Shaping a nanobody against an Acinetobacter DUF4279 protein

The nanobody covers a patch of strands and loops on a DUF4279 domain-containing protein from Acinetobacter. This surface mixes charged side chains with aromatic and aliphatic ones, and the binder meets it with its complementarity-determining regions (CDRs) and part of its framework.

Target sequence: MEHTDLDHYNFILHFYIKHTYKPLALIQKKIPLPMSNGWDIGTERRAPNGEKLGGIRKETYWNYQIQIQGRRDFFNYSVTFLIDLIQKHQLEEFFQEITSDGGEVNLIINLMSNRNIGDTLTIKQLQLLAKYNINLGVEYFS

Starting nanobody: QVQLVETGGGLVQPGGSLRLSCTASGFYLAPFDRTWYRQAPGKQRELVAVIDDKGEDINYTDSVRGRFTISRDNTKNMVYLQMNSLKPEDTAVYYCNVAVSSSWGQGTQVTVSS

The predicted pose of the binder on its target:
């Protein structure tokens, strides 16, 4: 018996930032996470293998993503992760700067469980997401 | 892992039309470019069309421009390729892809012959 019932529960945490003029290097300097994908505004649009796709990137994009396996608490885990990161590194002002000037800060959770899965956000978590100007999204695949 | 499933291929006469569909799952895809490629027997896979996240920045290879139309529906996580005025040289296996994946689906065969 090499697997537990918890092995069927997983989700992907996507944290991403877009901005209409801030460079990727500035975002990466502020966010103490390894970038999973990203590009700068004004660069050529390219596939991951470097192939030119035509056109110019019209905004800067930065993301971090990680698959979390063996947990059901997708809101609690993901929101706590981001809130702790913001508080430890004092990112509130940076997020307000991004969102006040044409940018976005997003936390997206992709649910991939084939079993009944649910979670709740506490009032405190909702208040902190709003305070930090973070959009929250959930995407489910069946 | 991103899963890519192409459908809608078939056998058609020259001048005919087909609409290809691509389902992608296992990844949040809304911020990424979506693409169609094709590979004819004995040839390298070539880019056919690309569309950005908002459906505003679209590009085609010259041989299909004006005949093919790429579109996307982010609410269904779908990308489409409408192929009109098909020619024998469009015969190929067609593949969709996404900007962050090095994986490919099985593709869908399009055959144009009289």
């Amino acid at each position: 018996m090499e697997h537990t019932d918890l092995d069927h529960y997983n989700f992907i945490l996507h944290f991403y930032i877009k901005h209409t003029y801030k460079p990727l290097a500035l975002i990466q300097k502020k966010i103490p996470l390894p970038m999973s994908n990203g590009w700068d505004i004004g660069t050529e649009r390219r596939a991951p293998n470097g192939e030119k796709l035509g056109g110019i990137r019209k905004e800067t994009y930065w993301n971090y993503q990680i698959q979390i396996q063996g947990r059901r608490d997708f809101f609690n885990y993901s929101v706590t992760f981001l809130i702790d990161l913001i508080q430890k590194h004092q990112l509130e002002e940076f997020f307000q700067e991004i969102t006040s000037d044409g940018g976005e800060v997003n936390l997206i959770i992709n649910l991939m469980s084939n079993r009944n899965i649910g979670d709740t956000l506490t009032i405190k978590q909702l208040q902190l997401l709003a305070k930090y100007n973070i959009n929250l999204g959930v995407e489910y695949f069946s | 892992q991103v899963q890519l499933v192409e459908t809608g291929g078939g056998l058609v006469q020259p001048g005919g039309s087909l609409r290809l569909s691509c389902t992608a799952s296992g990844f949040y895809l809304a911020p990424f470019d979506r693409t169609w490629y094709r590979q004819a027997p004995g040839k390298q896979r070539e880019l056919v069309a690309v569309i950005d996240d908002k459906g505003e920045d679209i590009n085609y290879t010259d041989s299909v421009r004006g005949r093919f139309t790429i579109s996307r529906d982010n609410t269904k996580n779908m990308v489409y390729l409408q192929m009109n005025s098909l020619k024998p040289e469009d015969t190929a296996v067609y593949y969709c892809n996404v900007a962050v994946s090095s994986s490919w689906g099985q593709g869908t065969q399009v055959t144009v012959s009289s």

Residues are numbered sequentially along each chain, without an antibody numbering scheme. All structures and changes in binding come from a prediction model, with nothing measured in the lab. Each variant carries one swap in the binder and is compared with the working design, the best found up to that point.

The first swap is D33->S in CDR1, where the aspartate forms salt bridges with target R45 and R57 and packs against R45 and L53. By the model, this variant is far less likely to bind, and it is set aside. No reliable pose emerges. Serine is shorter and uncharged, so it probably cannot hold the two arginines as a carboxylate does.

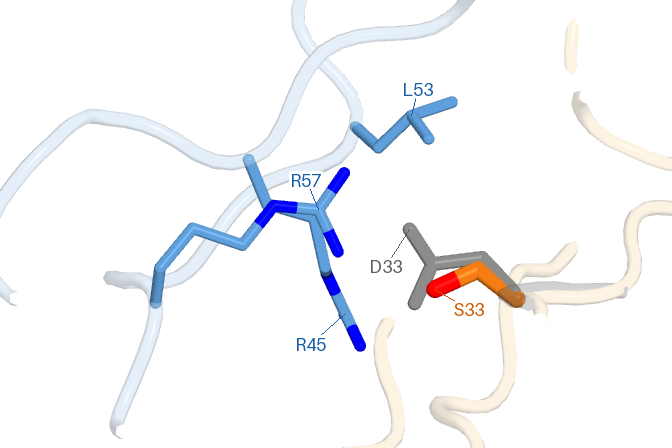
D33->S overlaid on the earlier pose near target R45, L53 and R57, with the old side chain gray, the new one orange and target residues blue. The close-ups each come from a single predicted structure, whose polar contacts are dashed; the description keeps to bonds found in a majority of the models.

In CDR2, N59->E replaces an asparagine that only grazes target R45, L53 and G54. The model finds the variant more likely to bind, and it becomes the working design. The glutamate lies against target G54 and G55, suggesting that its extra length reaches backbone left exposed by the glycines. Contacts elsewhere may contribute too: binder Y28 gains a backbone hydrogen bond to target E139, and binder P31 and V100 meet target K18 and P48, although binder F32 eases off target Y61.

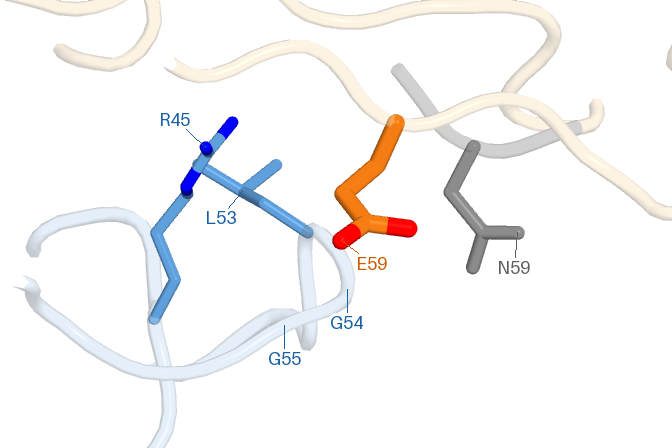
N59->E with target R45, L53, G54 and G55.

I58->V shortens a CDR2 side chain that lightly brushes target R45. Predicted binding is about as likely as before, so isoleucine stays. Valine brushes the same arginine, while neighboring binder D57 loses its packing there. The removed carbon seems to do little at the interface.

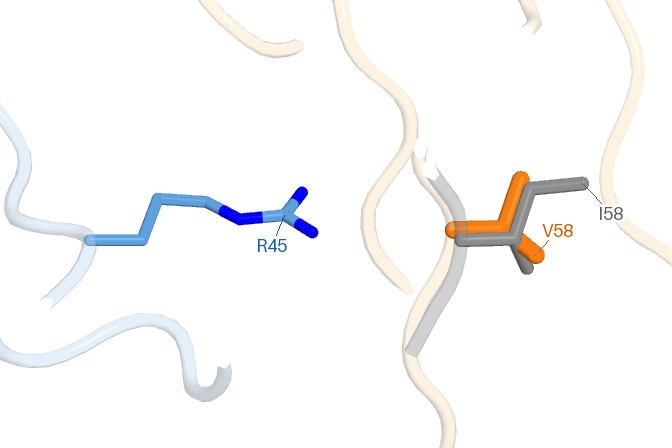
I58->V beside target R45.

D33->W puts a large aromatic ring in place of the aspartate paired with target R45 and R57. The variant is much less likely to bind in the model's estimate and is dropped. It has no dependable pose. Tryptophan can stack on arginine in principle, but here it removes the negative charge and may also crowd the site.

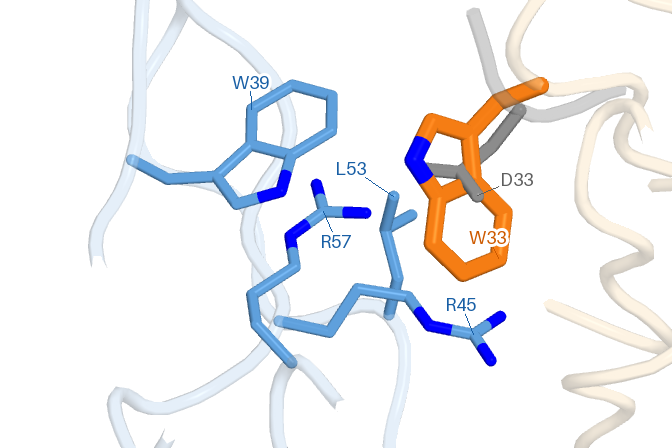
D33->W overlaid on the earlier pose, with target W39, R45, L53 and R57.

D57->N neutralizes a CDR2 aspartate that packs and forms salt bridges with target R45 and K58, and also has a backbone hydrogen bond to R45. This variant is more likely to bind, by the model, and takes over as the working design. Asparagine keeps the packing and the backbone bond, and trades the salt bridges for hydrogen bonds to R45 and the backbone of target I56, while binder P31 slips off target K18. An amide can donate hydrogen bonds as well as accept them, which may suit this spot better than a charge does.

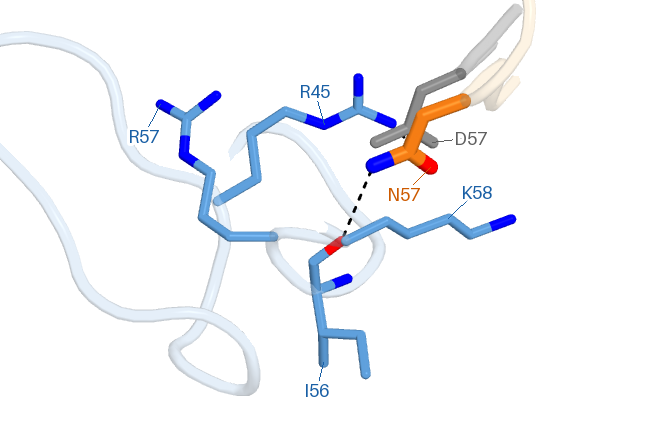
D57->N with target R45, I56, R57 and K58.

In CDR3, V100->I lengthens a valine resting on target P48. The model sees about the same likelihood of binding, and valine is kept. Isoleucine rests on the same proline, while binder Y28 loses its packing on target H14. Either branched side chain appears sufficient for this small nonpolar contact.

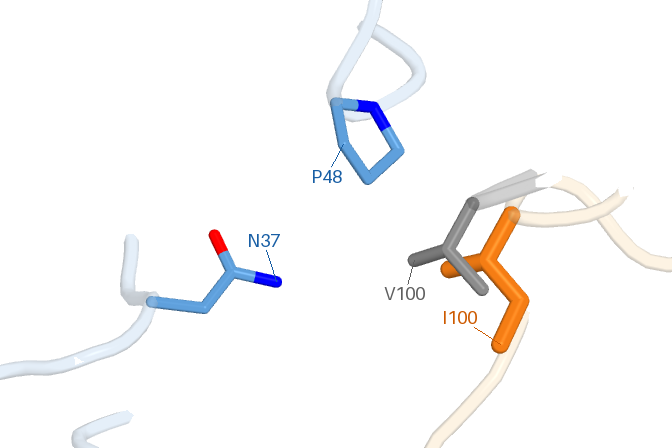
V100->I near target N37 and P48.

F27->V removes a CDR1 ring that only skims target Q65 and F141. The variant is predicted to be about as likely to bind, leaving the working design unchanged. Valine makes faint contact with target I12, N110 and E139. Binder S25, Y28 and F32 pick up contacts with target F141, N110 and Y61, respectively, with no net benefit. Position 27 seems peripheral.

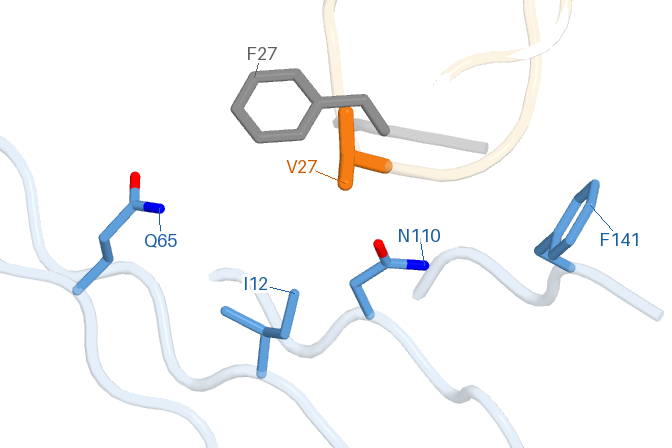
F27->V among target I12, Q65, N110 and F141.

Next door, Y28->D replaces a tyrosine that lies across target H14, I108, N110 and E139. The model rates this variant less likely to bind, so tyrosine remains. The aspartate makes a backbone hydrogen bond to E139, but the packing is gone and two acidic groups now sit close together. Binder K54 also approaches the like-charged target K18. Repulsion is a plausible cause, though this swap alone cannot separate it from loss of the ring.

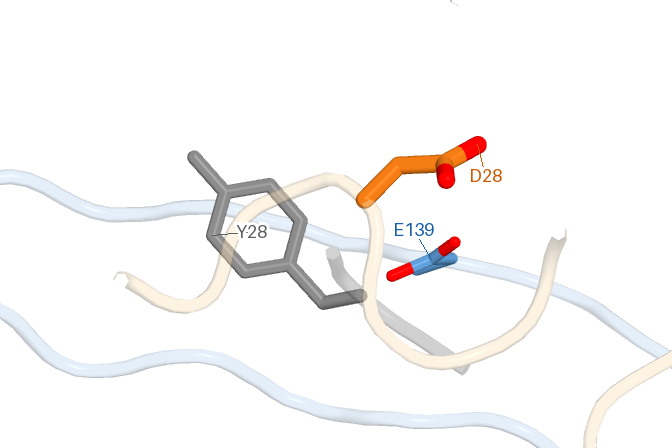
Y28->D beside target E139, with the old binder overlaid on the new pose.

D33->Y exchanges the aspartate bridging target R45 and R57 for a ring with a hydroxyl group. Binding becomes far less likely according to the model, and the swap is discarded. Again the pose is too uncertain to read. Since small, bulky and polar aromatic replacements all fare alike, the missing negative charge is the simplest explanation.

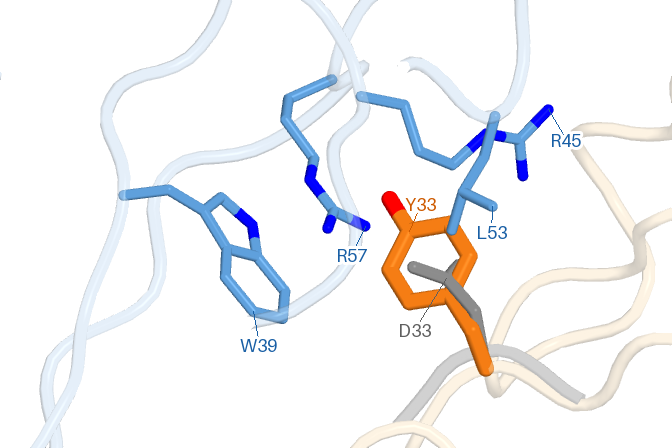
D33->Y overlaid on the earlier pose, with target W39, R45, L53 and R57.

N57->Y replaces the asparagine that packs on target R45 and K58 and hydrogen bonds to R45 and the I56 backbone. The model judges the variant much less likely to bind, and asparagine is retained. Tyrosine packs on target R45, G54 and G55 and bonds to the backbone of L53, G54 and G55. Binder F32 gains packing and binder D52 forms a salt bridge with R45, but binder D33 and V50 stop packing on that arginine, and binder K54 loses its salt bridge to target E104. The ring seems to make its new contacts by disturbing a better arrangement around R45.

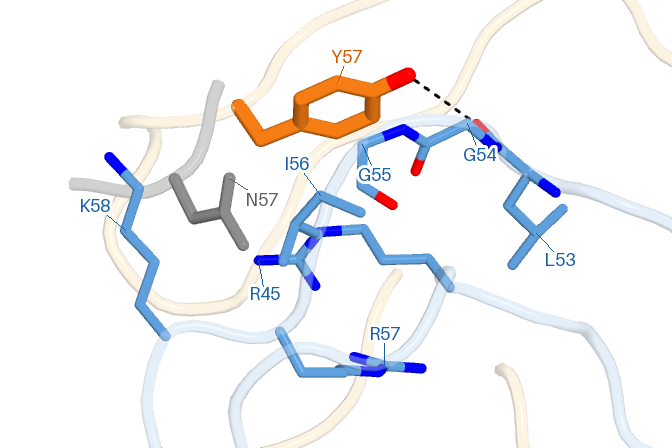
N57->Y with target R45 and the stretch from L53 to K58.

F32->W enlarges a CDR1 ring that now has only slight contact with target N37 and Y61. By the model, the variant is more likely to bind, and it is adopted as the working design. Tryptophan packs against target N37 and P48, and binder L29 gains a backbone hydrogen bond to target E139. The broader ring probably fills space that phenylalanine leaves open.

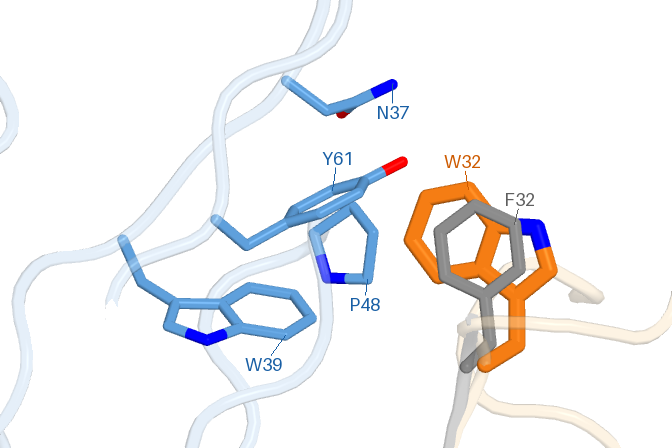
F32->W among target N37, W39, P48 and Y61.

F27->Y adds a hydroxyl to a ring that, in the current pose, just reaches target E139 and F141. The predicted chance of binding holds roughly steady, and phenylalanine stays. Tyrosine packs on target I12, but binder L29 loses its bond to E139. The two changes may offset each other, or this edge may simply matter little.

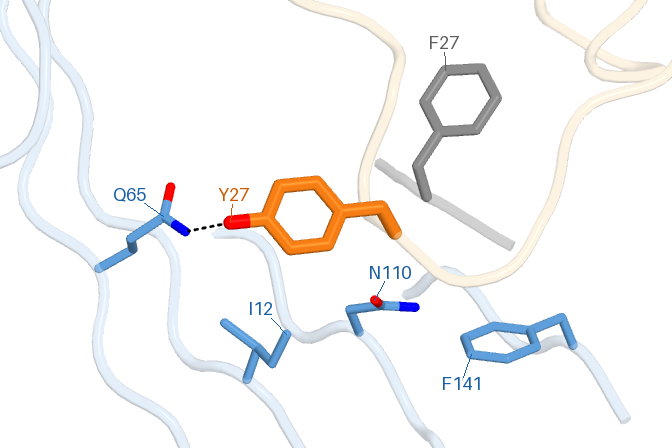
F27->Y among target I12, Q65, N110 and F141.

V100->I is now tried with W32 present, the valine still lying on target P48. The variant is about as likely to bind, by the model, and is not carried forward. Isoleucine preserves the proline contact, while binder Y28 loses its backbone bond to target E139. The extra carbon again appears to add nothing useful.

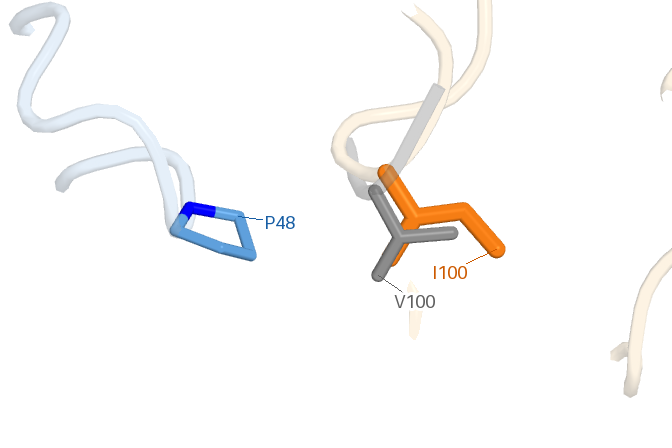
V100->I against target P48.

N57->M substitutes a flexible, nonpolar side chain for the amide bonded to target R45 and the I56 backbone. The model makes this variant far less likely to bind, so it is passed over. Methionine keeps the backbone bond to R45 and packs more widely, on target R45 and G55 through K58, but loses the amide's hydrogen bonds. Taken with the aspartate and tyrosine results, this suggests that the site needs a short polar group and that wider packing is no substitute.

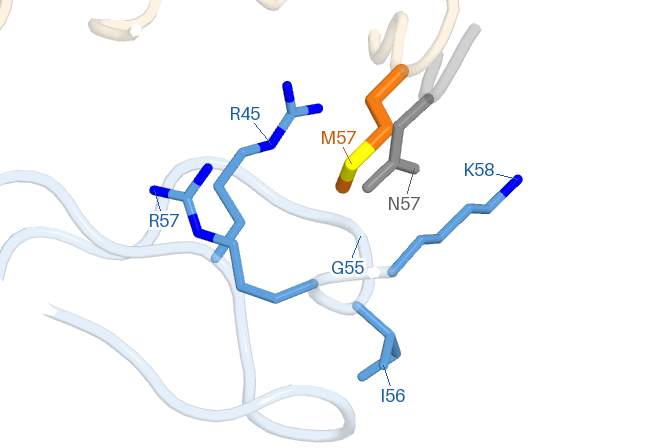
N57->M with target R45, G55, I56, R57 and K58.

Y28->G removes the side chain covering target H14, I108, N110 and E139, at a position whose backbone also bonds to E139. In the model, binding is about as likely as before, and the working design keeps tyrosine. Glycine scarcely reaches target E139 and F141, but binder L29 now packs on target I108, perhaps compensating. The ring therefore looks dispensable here, which points to charge as the likelier problem with aspartate.

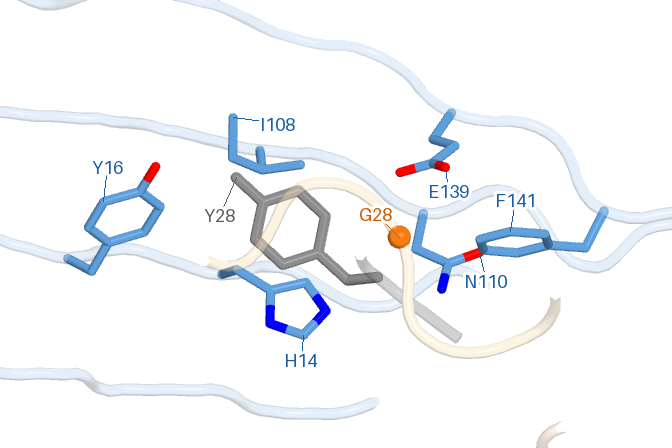
Y28->G with target H14, Y16, I108, N110, E139 and F141.

In CDR2, D52->L replaces an aspartate that makes only glancing contact with target R45. The variant is far less likely to bind, by the model, and aspartate is kept. No trustworthy pose is found, and so small a contact does not explain the loss. The aspartate may support the shape of CDR2 or supply useful negative charge near the arginine.

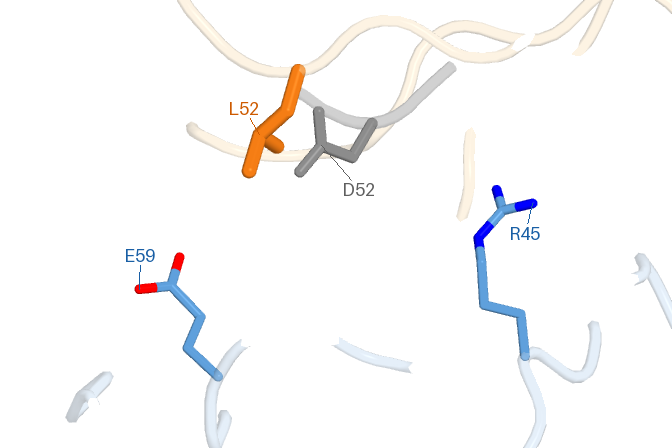
D52->L near target R45 and E59.

The best design overall combines N59->E, D57->N and F32->W. By the model, it is far more likely to bind than the starting nanobody, and its interface is predicted with confidence.

Final nanobody: QVQLVETGGGLVQPGGSLRLSCTASGFYLAPWDRTWYRQAPGKQRELVAVIDDKGENIEYTDSVRGRFTISRDNTKNMVYLQMNSLKPEDTAVYYCNVAVSSSWGQGTQVTVSS

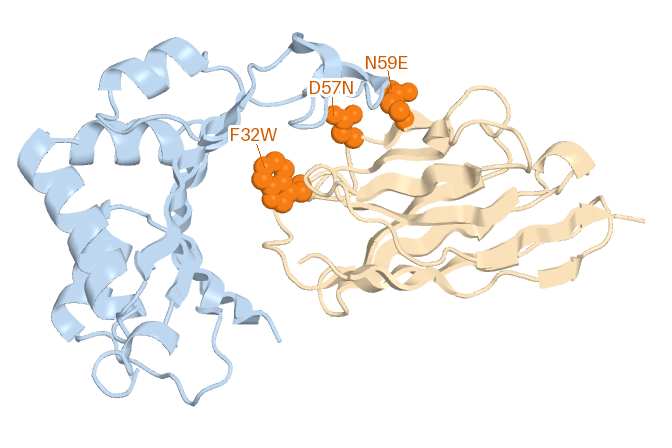
The final complex, with the target pale blue, the binder pale orange and the side chains that differ from the start shown as orange spheres.

The predictions favor a binder organized around target R45. They call for aspartate at binder position 33, pairing with target R45 and R57, and a short polar residue at binder 57, preferably asparagine, to bond with R45 and the target I56 backbone. They also favor keeping binder D52, placing glutamate at binder 59 against target G54 and G55, and using tryptophan at binder 32 to cover target N37 and P48. Binder Y37 on target E51, binder L47 and V50 on target L53, and the salt bridges of binder D53 and K54 add to the modelled interface, but no swap tests them.

Binder positions 27, 58 and 100 tolerate the hydrophobic or aromatic alternatives tried, and 28 accepts tyrosine or glycine. The predictions argue against removing the charge at binder 33, putting leucine at 52, placing a large side chain at 57, or setting an acid at 28 beside target E139.